A nanobody against the Clp protease adapter ClpS

The starting design is a 125-residue nanobody that sits with its CDR3 along a loop and neighbouring helices of ClpS, the ATP-dependent Clp protease adapter protein, while CDR2 rests on the helices alongside. All structures and binding outcomes here are computed predictions, and none comes from an assay.

Target sequence: MSQFDHQHLSDTEEKQELKPPSMYKVIINNDDYTPMDFVIEVLMRFFKMDQERATDTMLQVHYKGKAVCGVYSAEIAETKVVQVNQYARENQHPLLCTMEQE

Starting nanobody: QVQLVETGGGLVQAGGSLRLSCAASGRRPNIPGAAWFRQAPGTEREFVALILINGLTIYADSVKGRFVISRDNDKNMAYLQMNSLKSEDTAIYYCGATRKILMRSFLSESSYDYWGQGTQVTVSS

This is the structural model for those sequences.
Amino acid sequence: MSQFDHQHLSDTEEKQELKPPSMYKVIINNDDYTPMDFVIEVLMRFFKMDQERATDTMLQVHYKGKAVCGVYSAEIAETKVVQVNQYARENQHPLLCTMEQE
Amino acid sequence: QVQLVETGGGLVQAGGSLRLSCAASGRRPNIPGAAWFRQAPGTEREFVALILINGLTIYADSVKGRFVISRDNDKNMAYLQMNSLKSEDTAIYYCGATRKILMRSFLSESSYDYWGQGTQVTVSS
Repeated sequence: MSQFDHQHLSDTEEKQELKPPSMYKVIINNDDYTPMDFVIEVLMRFFKMDQERATDTMLQVHYKGKAVCGVYSAEIAETKVVQVNQYARENQHPLLCTMEQE
Repeated sequence: QVQLVETGGGLVQAGGSLRLSCAASGRRPNIPGAAWFRQAPGTEREFVALILINGLTIYADSVKGRFVISRDNDKNMAYLQMNSLKSEDTAIYYCGATRKILMRSFLSESSYDYWGQGTQVTVSS
């Protein structure tokens, strides 16, 4: 029950040395065709931003070409990227969500 | 197809207030994006404020906290309340409108399809 002693993870079981998982930035990229209000909706819906934070993040995309929307484990970041890109394509926008290791 | 008319400009002392109005008329005058730009002599037209049909607002840093943009969608009006006016605010103020506001280009005057003739605001010391 307790995990206080590394010897309980002994030679008869697969040894696991746990390191903190790599974290990934999820990023929204600028383009020439995606409407501003769609980007704000994406940020609020998929990254749980309020309107003020979503607007500030969209302005960062505008001024800097991209903005970090959140930092997640690999599995969660991949899910966010797929969900955002799928939502954008369903709405006929070229908005591109990407991820990169922190 | 859409006509924009600005009113409310004039001469005002520094520290004073003015309220600009922009009336939209014509075909389908309920335009999603309404903005104010201004132009002082010898300068390019610069962005002041934007309001979307859903009430989202964006301000230039130079006016944030002093100016308030608003709209009345039922009357097809947009407004700019200008408080704490400075001599640097002296300019012709233009109402602009577009049916599609893109994230890359909303600060650019070229992204707006419809324009009023402008109204002069002069701030004296």

Numbering runs sequentially along each chain and follows no antibody scheme. In CDR3, Ile101 and Met103 form backbone-to-backbone hydrogen bonds with target Met36 and Thr34, respectively, and the backbones of Met103 and Arg104 bond to target His62. The Met103 side chain lies among target Asn30, Asp31, Thr34, Val39 and Met58, and Arg104 forms a salt bridge with target Asp32. Binder Phe106 covers target Met36, Met58, Leu59 and His62, while Leu107 meets target His62 and Tyr63. From CDR2, Leu50 touches target Met36, Leu56 lies against Ile40 and Gln51, and Ile58 against Met36, Thr55 and Leu59. Each design is made from, and compared with, the best one so far, called the reference.

According to the prediction, the I101H variant binds ClpS worse than the starting design. Ile101 both bonds to the backbone of target Met36 and leans on that residue, whereas with histidine the nanobody cannot be placed reliably. A polar ring is probably a poorer partner for methionine here than an aliphatic side chain. The starting design remains the reference.

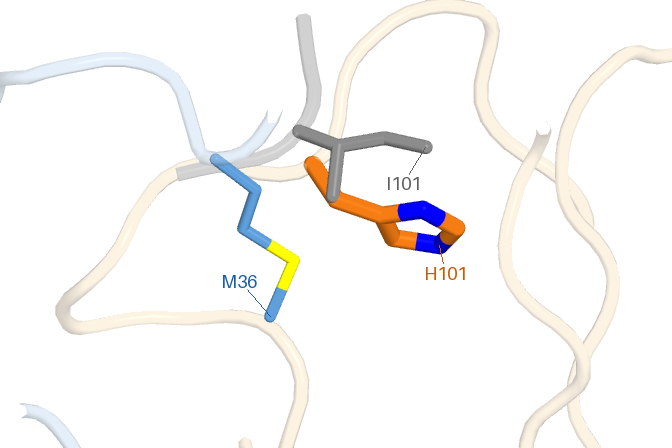
I101H beside target Met36, with the old side chain in gray, the new one in orange and the target in blue. Dashes in these pictures mark polar contacts in a single prediction; the description keeps to bonds found in a majority of the models.

The pair I101L and L102F has a favorable predicted effect on binding. Leu101 keeps the hydrogen bond and the packing with target Met36. Leu102 only grazes the target stretch from Asp32 to Met36, but Phe102 settles against Tyr33 and Pro35, both natural partners for an aromatic face. That new packing is a plausible source of the gain, although neither substitution is tested alone. Both are carried forward in the new reference.

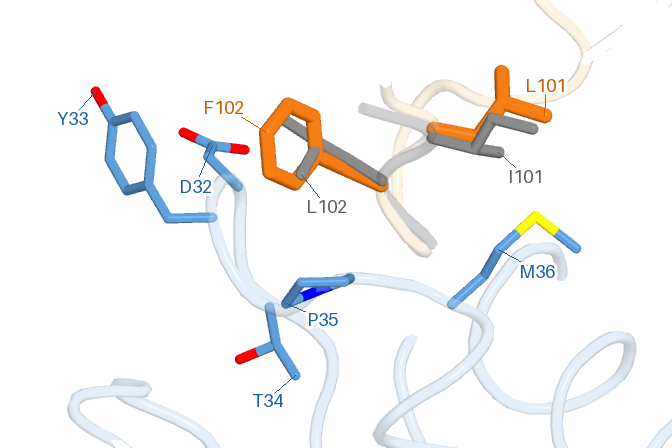
I101L and L102F with target Asp32, Tyr33, Thr34, Pro35 and Met36.

The binder with L101Y and L107Y is expected to bind far less avidly than the reference. Leu101 normally lies on target Met36 and Leu107 on target His62 and Tyr63, and the two tyrosines leave no dependable model of the complex. Their larger, stiffer side chains may crowd CDR3 out of position, but either could be responsible. Both leucines stay.

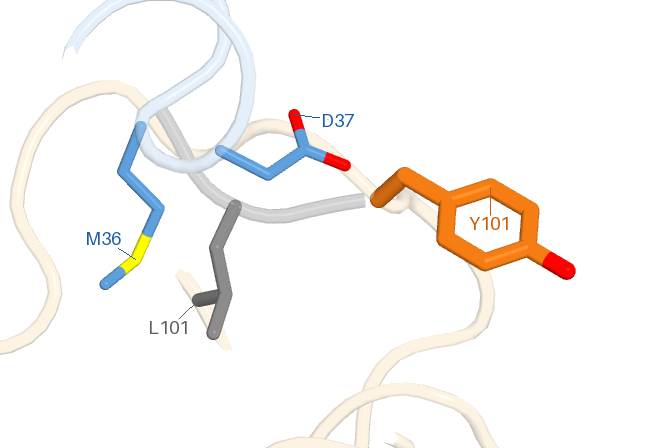
L101Y, overlaid on the reference pose, with target Met36 and Asp37.

Modelling suggests that L52Y with F106Y greatly hinders recognition of ClpS. In the reference, Leu52 of CDR2 just brushes target Met36, while Phe106 covers the largely nonpolar patch of target Met36, Met58, Leu59 and His62. The variant has no well-defined binding mode. Burying a hydroxyl on that patch could be costly, though the added bulk at binder position 52 may also matter.

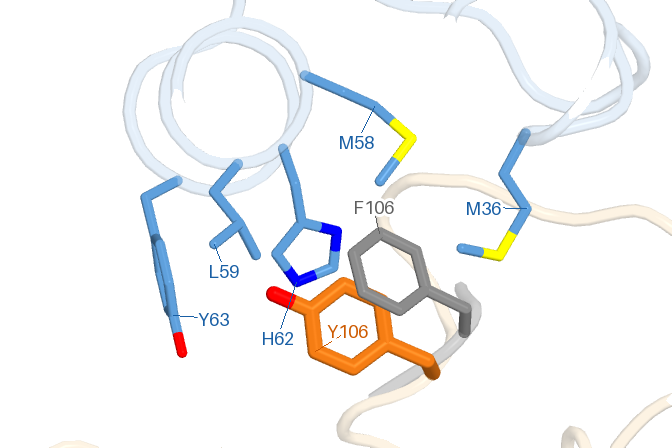
F106Y, overlaid on the reference pose, with target Met36, Met58, Leu59, His62 and Tyr63.

Against the reference, S105E gives much weaker predicted binding. Ser105 makes only glancing contact with target His62, so lost packing does little to explain why the variant finds no reliable placement. The serine does sit between two binder residues that engage the target, Arg104 and Phe106, and a longer, charged side chain may disturb the shape of this stretch.

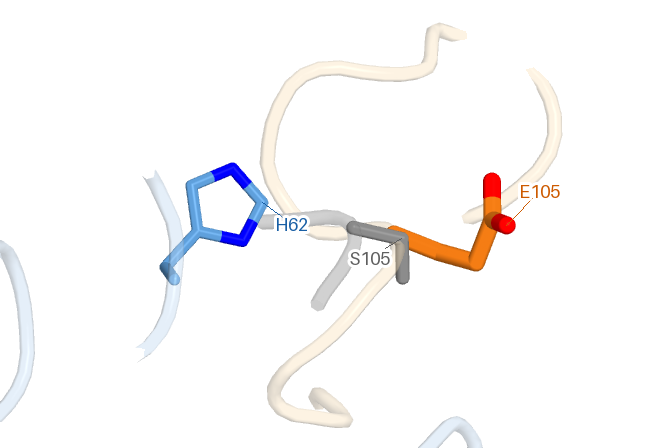
S105E beside target His62.

In the M103L variant, the modelled association with ClpS is far stronger than in the reference. Met103 in that reference touches target Asn30, Asp31, Thr34, Met36, Val39 and Leu95. Leucine keeps Asn30 and Val39, trades the others for Met58 and Val61, and preserves the hydrogen bonds from its backbone to Thr34 and His62. A branched, less flexible side chain seems to fit this hydrophobic pocket more closely. The gain comes even though binder Leu50 loses its packing on target Met36, and binder Phe106 its packing on target Leu59. M103L joins I101L and L102F in the reference.

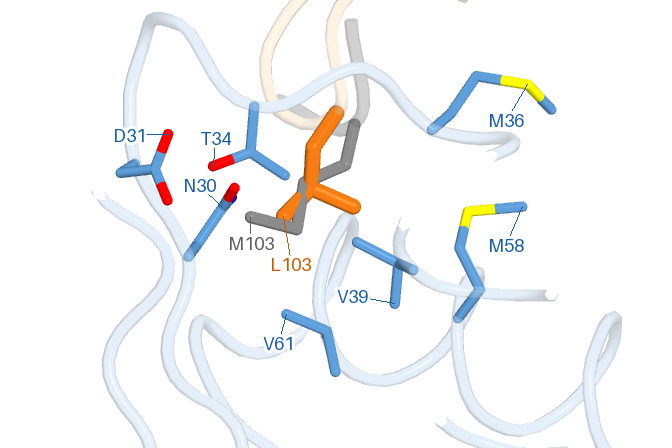
M103L among target Asn30, Asp31, Thr34, Met36, Val39, Met58 and Val61.

The I58E and K100E variant is predicted to bind far worse than this new reference. Binder Ile58 rests on target Thr55 and Leu59, Lys100 has no lasting contact, and the variant yields no trustworthy complex. A carboxylate is a poor replacement for a nonpolar group beside leucine. The added negative charge may also be unwelcome at a site containing target Asp31, Asp32 and Asp37, and these effects cannot be separated.

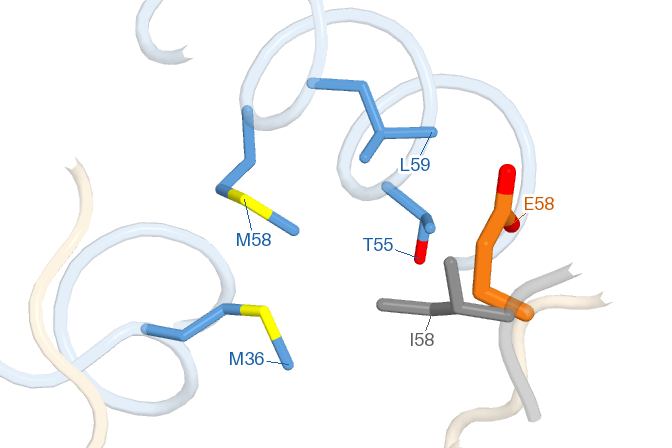
I58E with target Met36, Thr55, Met58 and Leu59.

Together, P32K and I53W are strongly unfavorable for computed binding. Neither Pro32 in CDR1 nor Ile53 in CDR2 consistently touches ClpS. Afterwards, Lys32 still has no partner, Trp53 skims target Asp37, and binder Phe106 regains target Leu59. These contacts do not explain the loss, and neither substitution is kept.

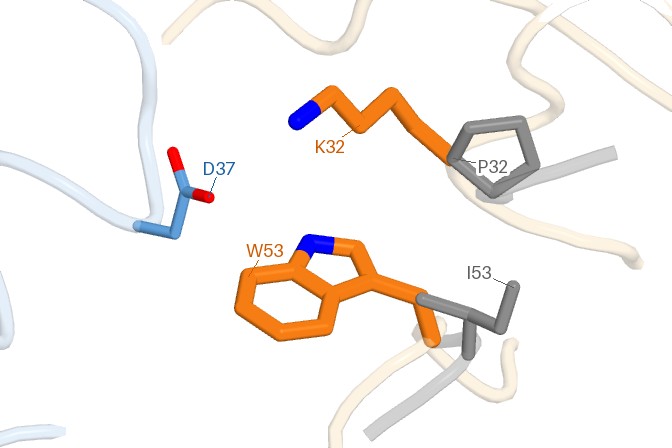
P32K and I53W, with target Asp37.

With F102N, the binder is expected to hold ClpS much less tightly than the reference does. Phe102 lies against target Tyr33, and with asparagine the binding geometry becomes uncertain. A small polar amide cannot offer the same broad nonpolar face, which supports the idea that the ring contributes to the earlier gain from I101L and L102F.

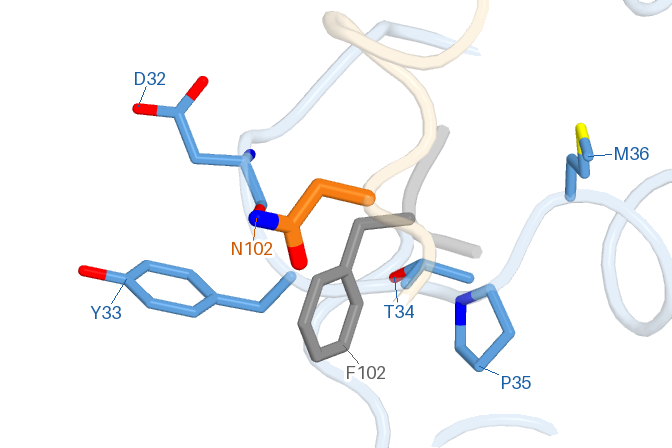
F102N with target Asp32, Tyr33, Thr34, Pro35 and Met36.

The model suggests that combining I53W and S105E severely impairs recognition. Ile53 makes no steady contact, Ser105 only brushes target His62, and the variant cannot be seated with confidence. S105E has already done poorly alone in an earlier reference, so it could account for this result without any contribution from the tryptophan.

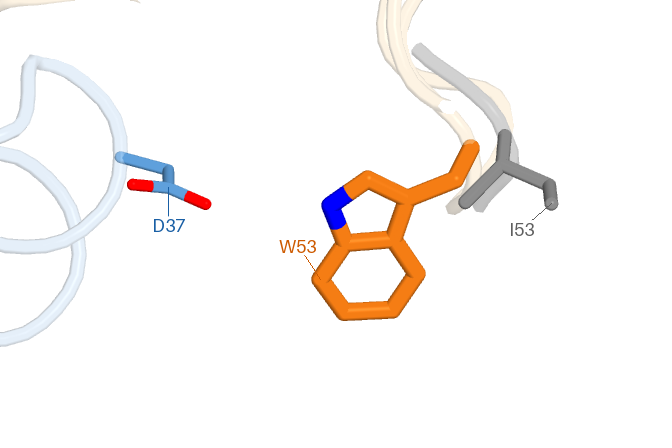
I53W, overlaid on the reference pose, with target Asp37.

Compared with the reference, L101F is much weaker in predicted binding. Phe101 retains leucine's backbone hydrogen bond and packing with target Met36, and binder Leu50, Leu56 and Ile58 now press on that methionine too. The contacts therefore give no clear reason for the loss, and having more of them need not mean a better fit. Since every design with a ring at position 101 fares worse, an aliphatic shape is probably preferred there.

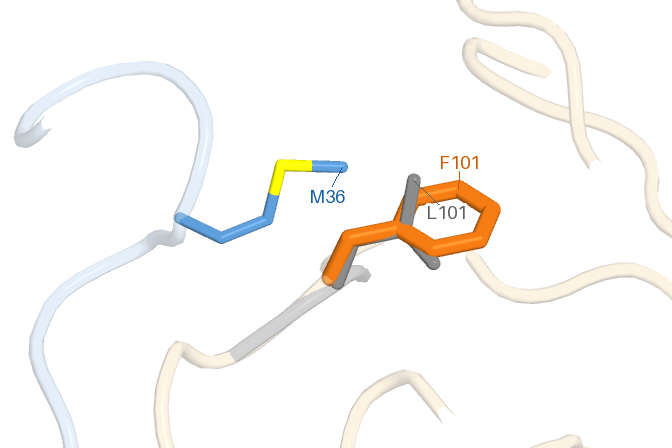
L101F beside target Met36.

With I53W alone, the computed interaction is far weaker than in the reference. Neither isoleucine nor tryptophan holds a contact with ClpS, and the only gain is binder Phe106 on target Leu59. Tryptophan is thus enough to cause a large loss without P32K or S105E. The interface does not show why, although its bulk might alter the conformation of CDR2.

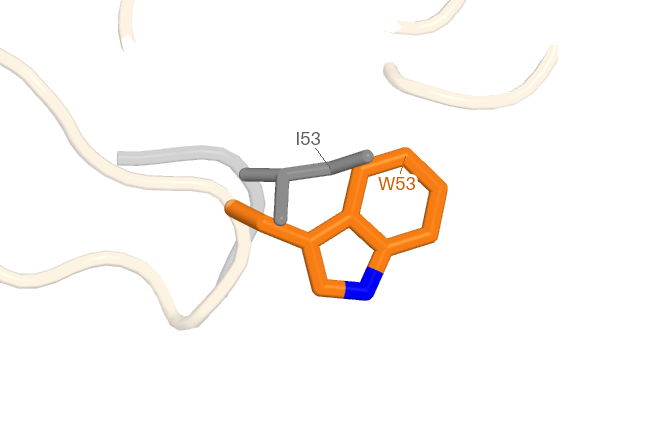
I53W, with no target residue near enough to be drawn.

S105E, now made alone in the reference containing Leu103, is predicted to bind far worse. The serine's light touch on target His62 again gives way to a complex with no settled arrangement. The improvement at position 103 evidently does not make glutamate acceptable two residues along.

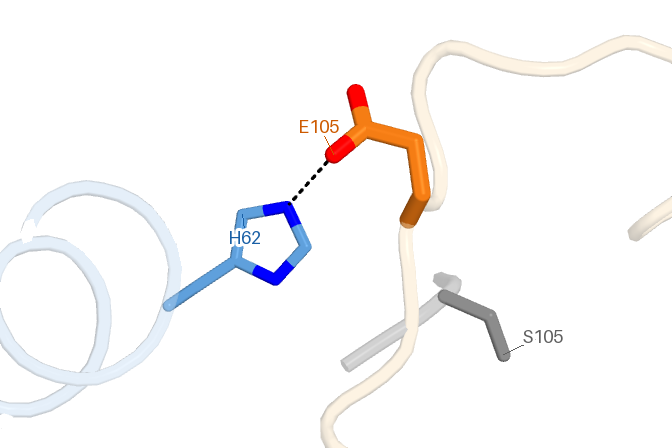
S105E next to target His62.

The predicted effect of N54A with F106L is highly unfavorable for binding. Asn54 in CDR2 has no regular partner on ClpS, whereas Phe106 spans target Met36, Met58 and His62. No convincing pose emerges for the variant. Leucine may be too small to cover that patch, but both replacements of Phe106 come with a second substitution, so the need for phenylalanine remains an inference.

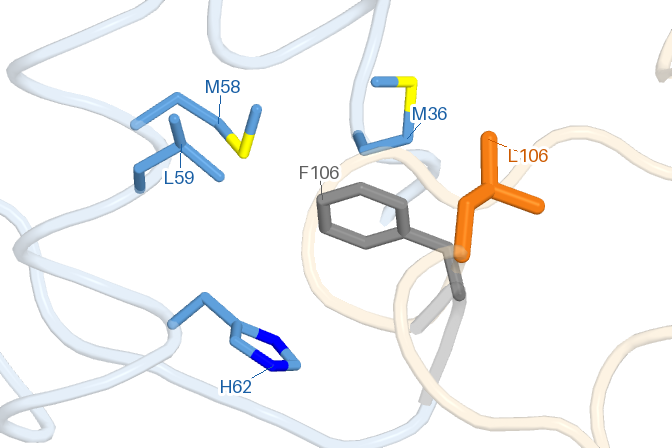
F106L, overlaid on the reference pose, with target Met36, Met58, Leu59 and His62.

The L50P binder should, by the prediction, bind far less avidly than the reference. Leu50 is by now only in marginal contact with target Met36, yet proline leaves the nanobody without a reliable position on ClpS. Proline removes a backbone hydrogen-bond donor and restricts the chain, so it may distort the base of CDR2.

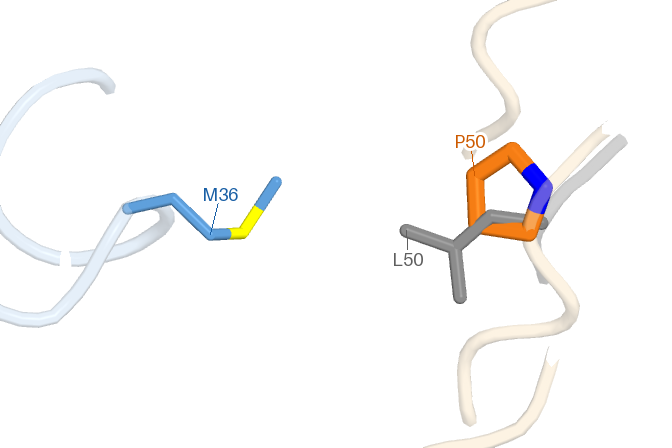
L50P with target Met36.

Modelling indicates that R104W sharply reduces recognition of the target. Arg104 lies along target Asn30, Asp31 and Asp32, pairs its charge with Asp32, and bonds through its backbone to His62. With tryptophan, no bound arrangement is well supported. A bulky neutral ring cannot form the salt bridge and probably suits this acidic loop poorly.

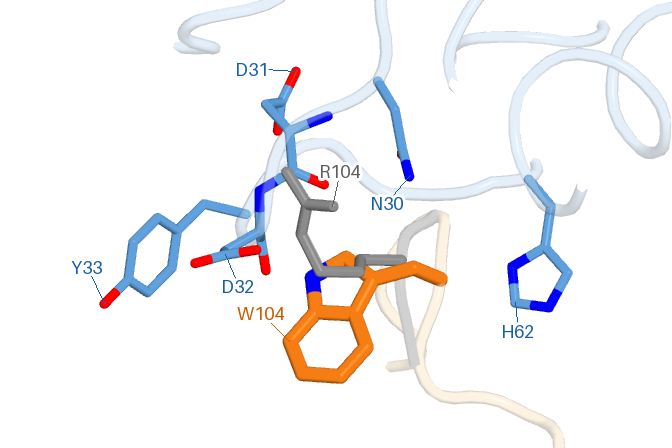
R104W with target Asn30, Asp31, Asp32, Tyr33 and His62.

Set against the reference, K100E with S105E gives far weaker computed binding. Lys100 has no persistent contact and Ser105 hardly reaches target His62, but the variant lacks a credible pose. The result agrees with the other Glu105 designs and with possible repulsion from the acidic site, though it does not isolate K100E. The reference is unchanged.

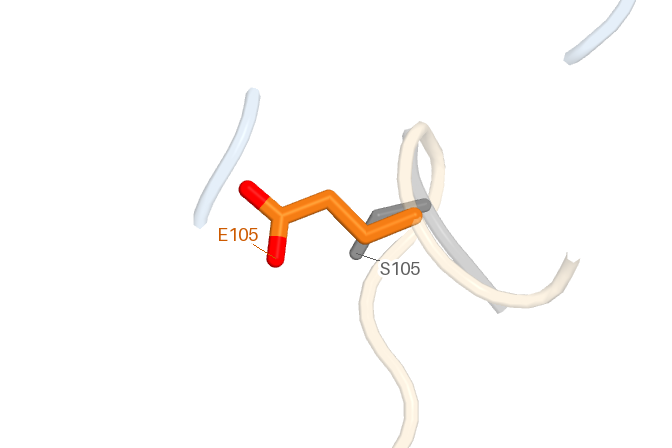
S105E, with no target residue within drawing range.

The best design overall carries I101L, L102F and M103L. It is predicted to bind far better than the starting design, and its interface is modelled with confidence.

Final nanobody: QVQLVETGGGLVQAGGSLRLSCAASGRRPNIPGAAWFRQAPGTEREFVALILINGLTIYADSVKGRFVISRDNDKNMAYLQMNSLKSEDTAIYYCGATRKLFLRSFLSESSYDYWGQGTQVTVSS

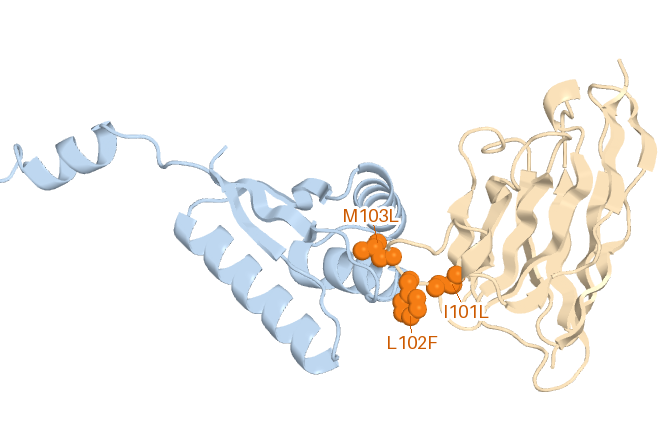
The whole final complex, with ClpS in pale blue, the nanobody in pale orange and the side chains that differ from the start as orange spheres.

The predictions favor a CDR3 whose backbone bonds to target Thr34, Met36 and His62 and which places leucine at position 103 among target Asn30, Val39, Met58 and Val61, the clearest single gain. Around it they favor an aliphatic residue at 101 on target Met36, an aromatic ring at 102 on Tyr33, and arginine at 104 against Asp32. Binder Phe106 and Leu107 extend the cover over target Met36, Met58, His62 and Tyr63. Nonpolar CDR2 residues complete the interface, with Leu52 on target Met36, Leu56 on Ile40 and Gln51, and Ile58 on Thr55 and Leu59. The case for these five supporting residues rests on contacts and paired substitutions, and Leu56 is never varied.

The predictions disfavor rings at binder position 101, a small polar residue at 102, and tryptophan in place of the charge at 104. Every design that adds glutamate does badly, though only at 105 is that effect isolated. Positions with little or no target contact also call for care, since proline at 50 and tryptophan at 53 each bring a large predicted loss.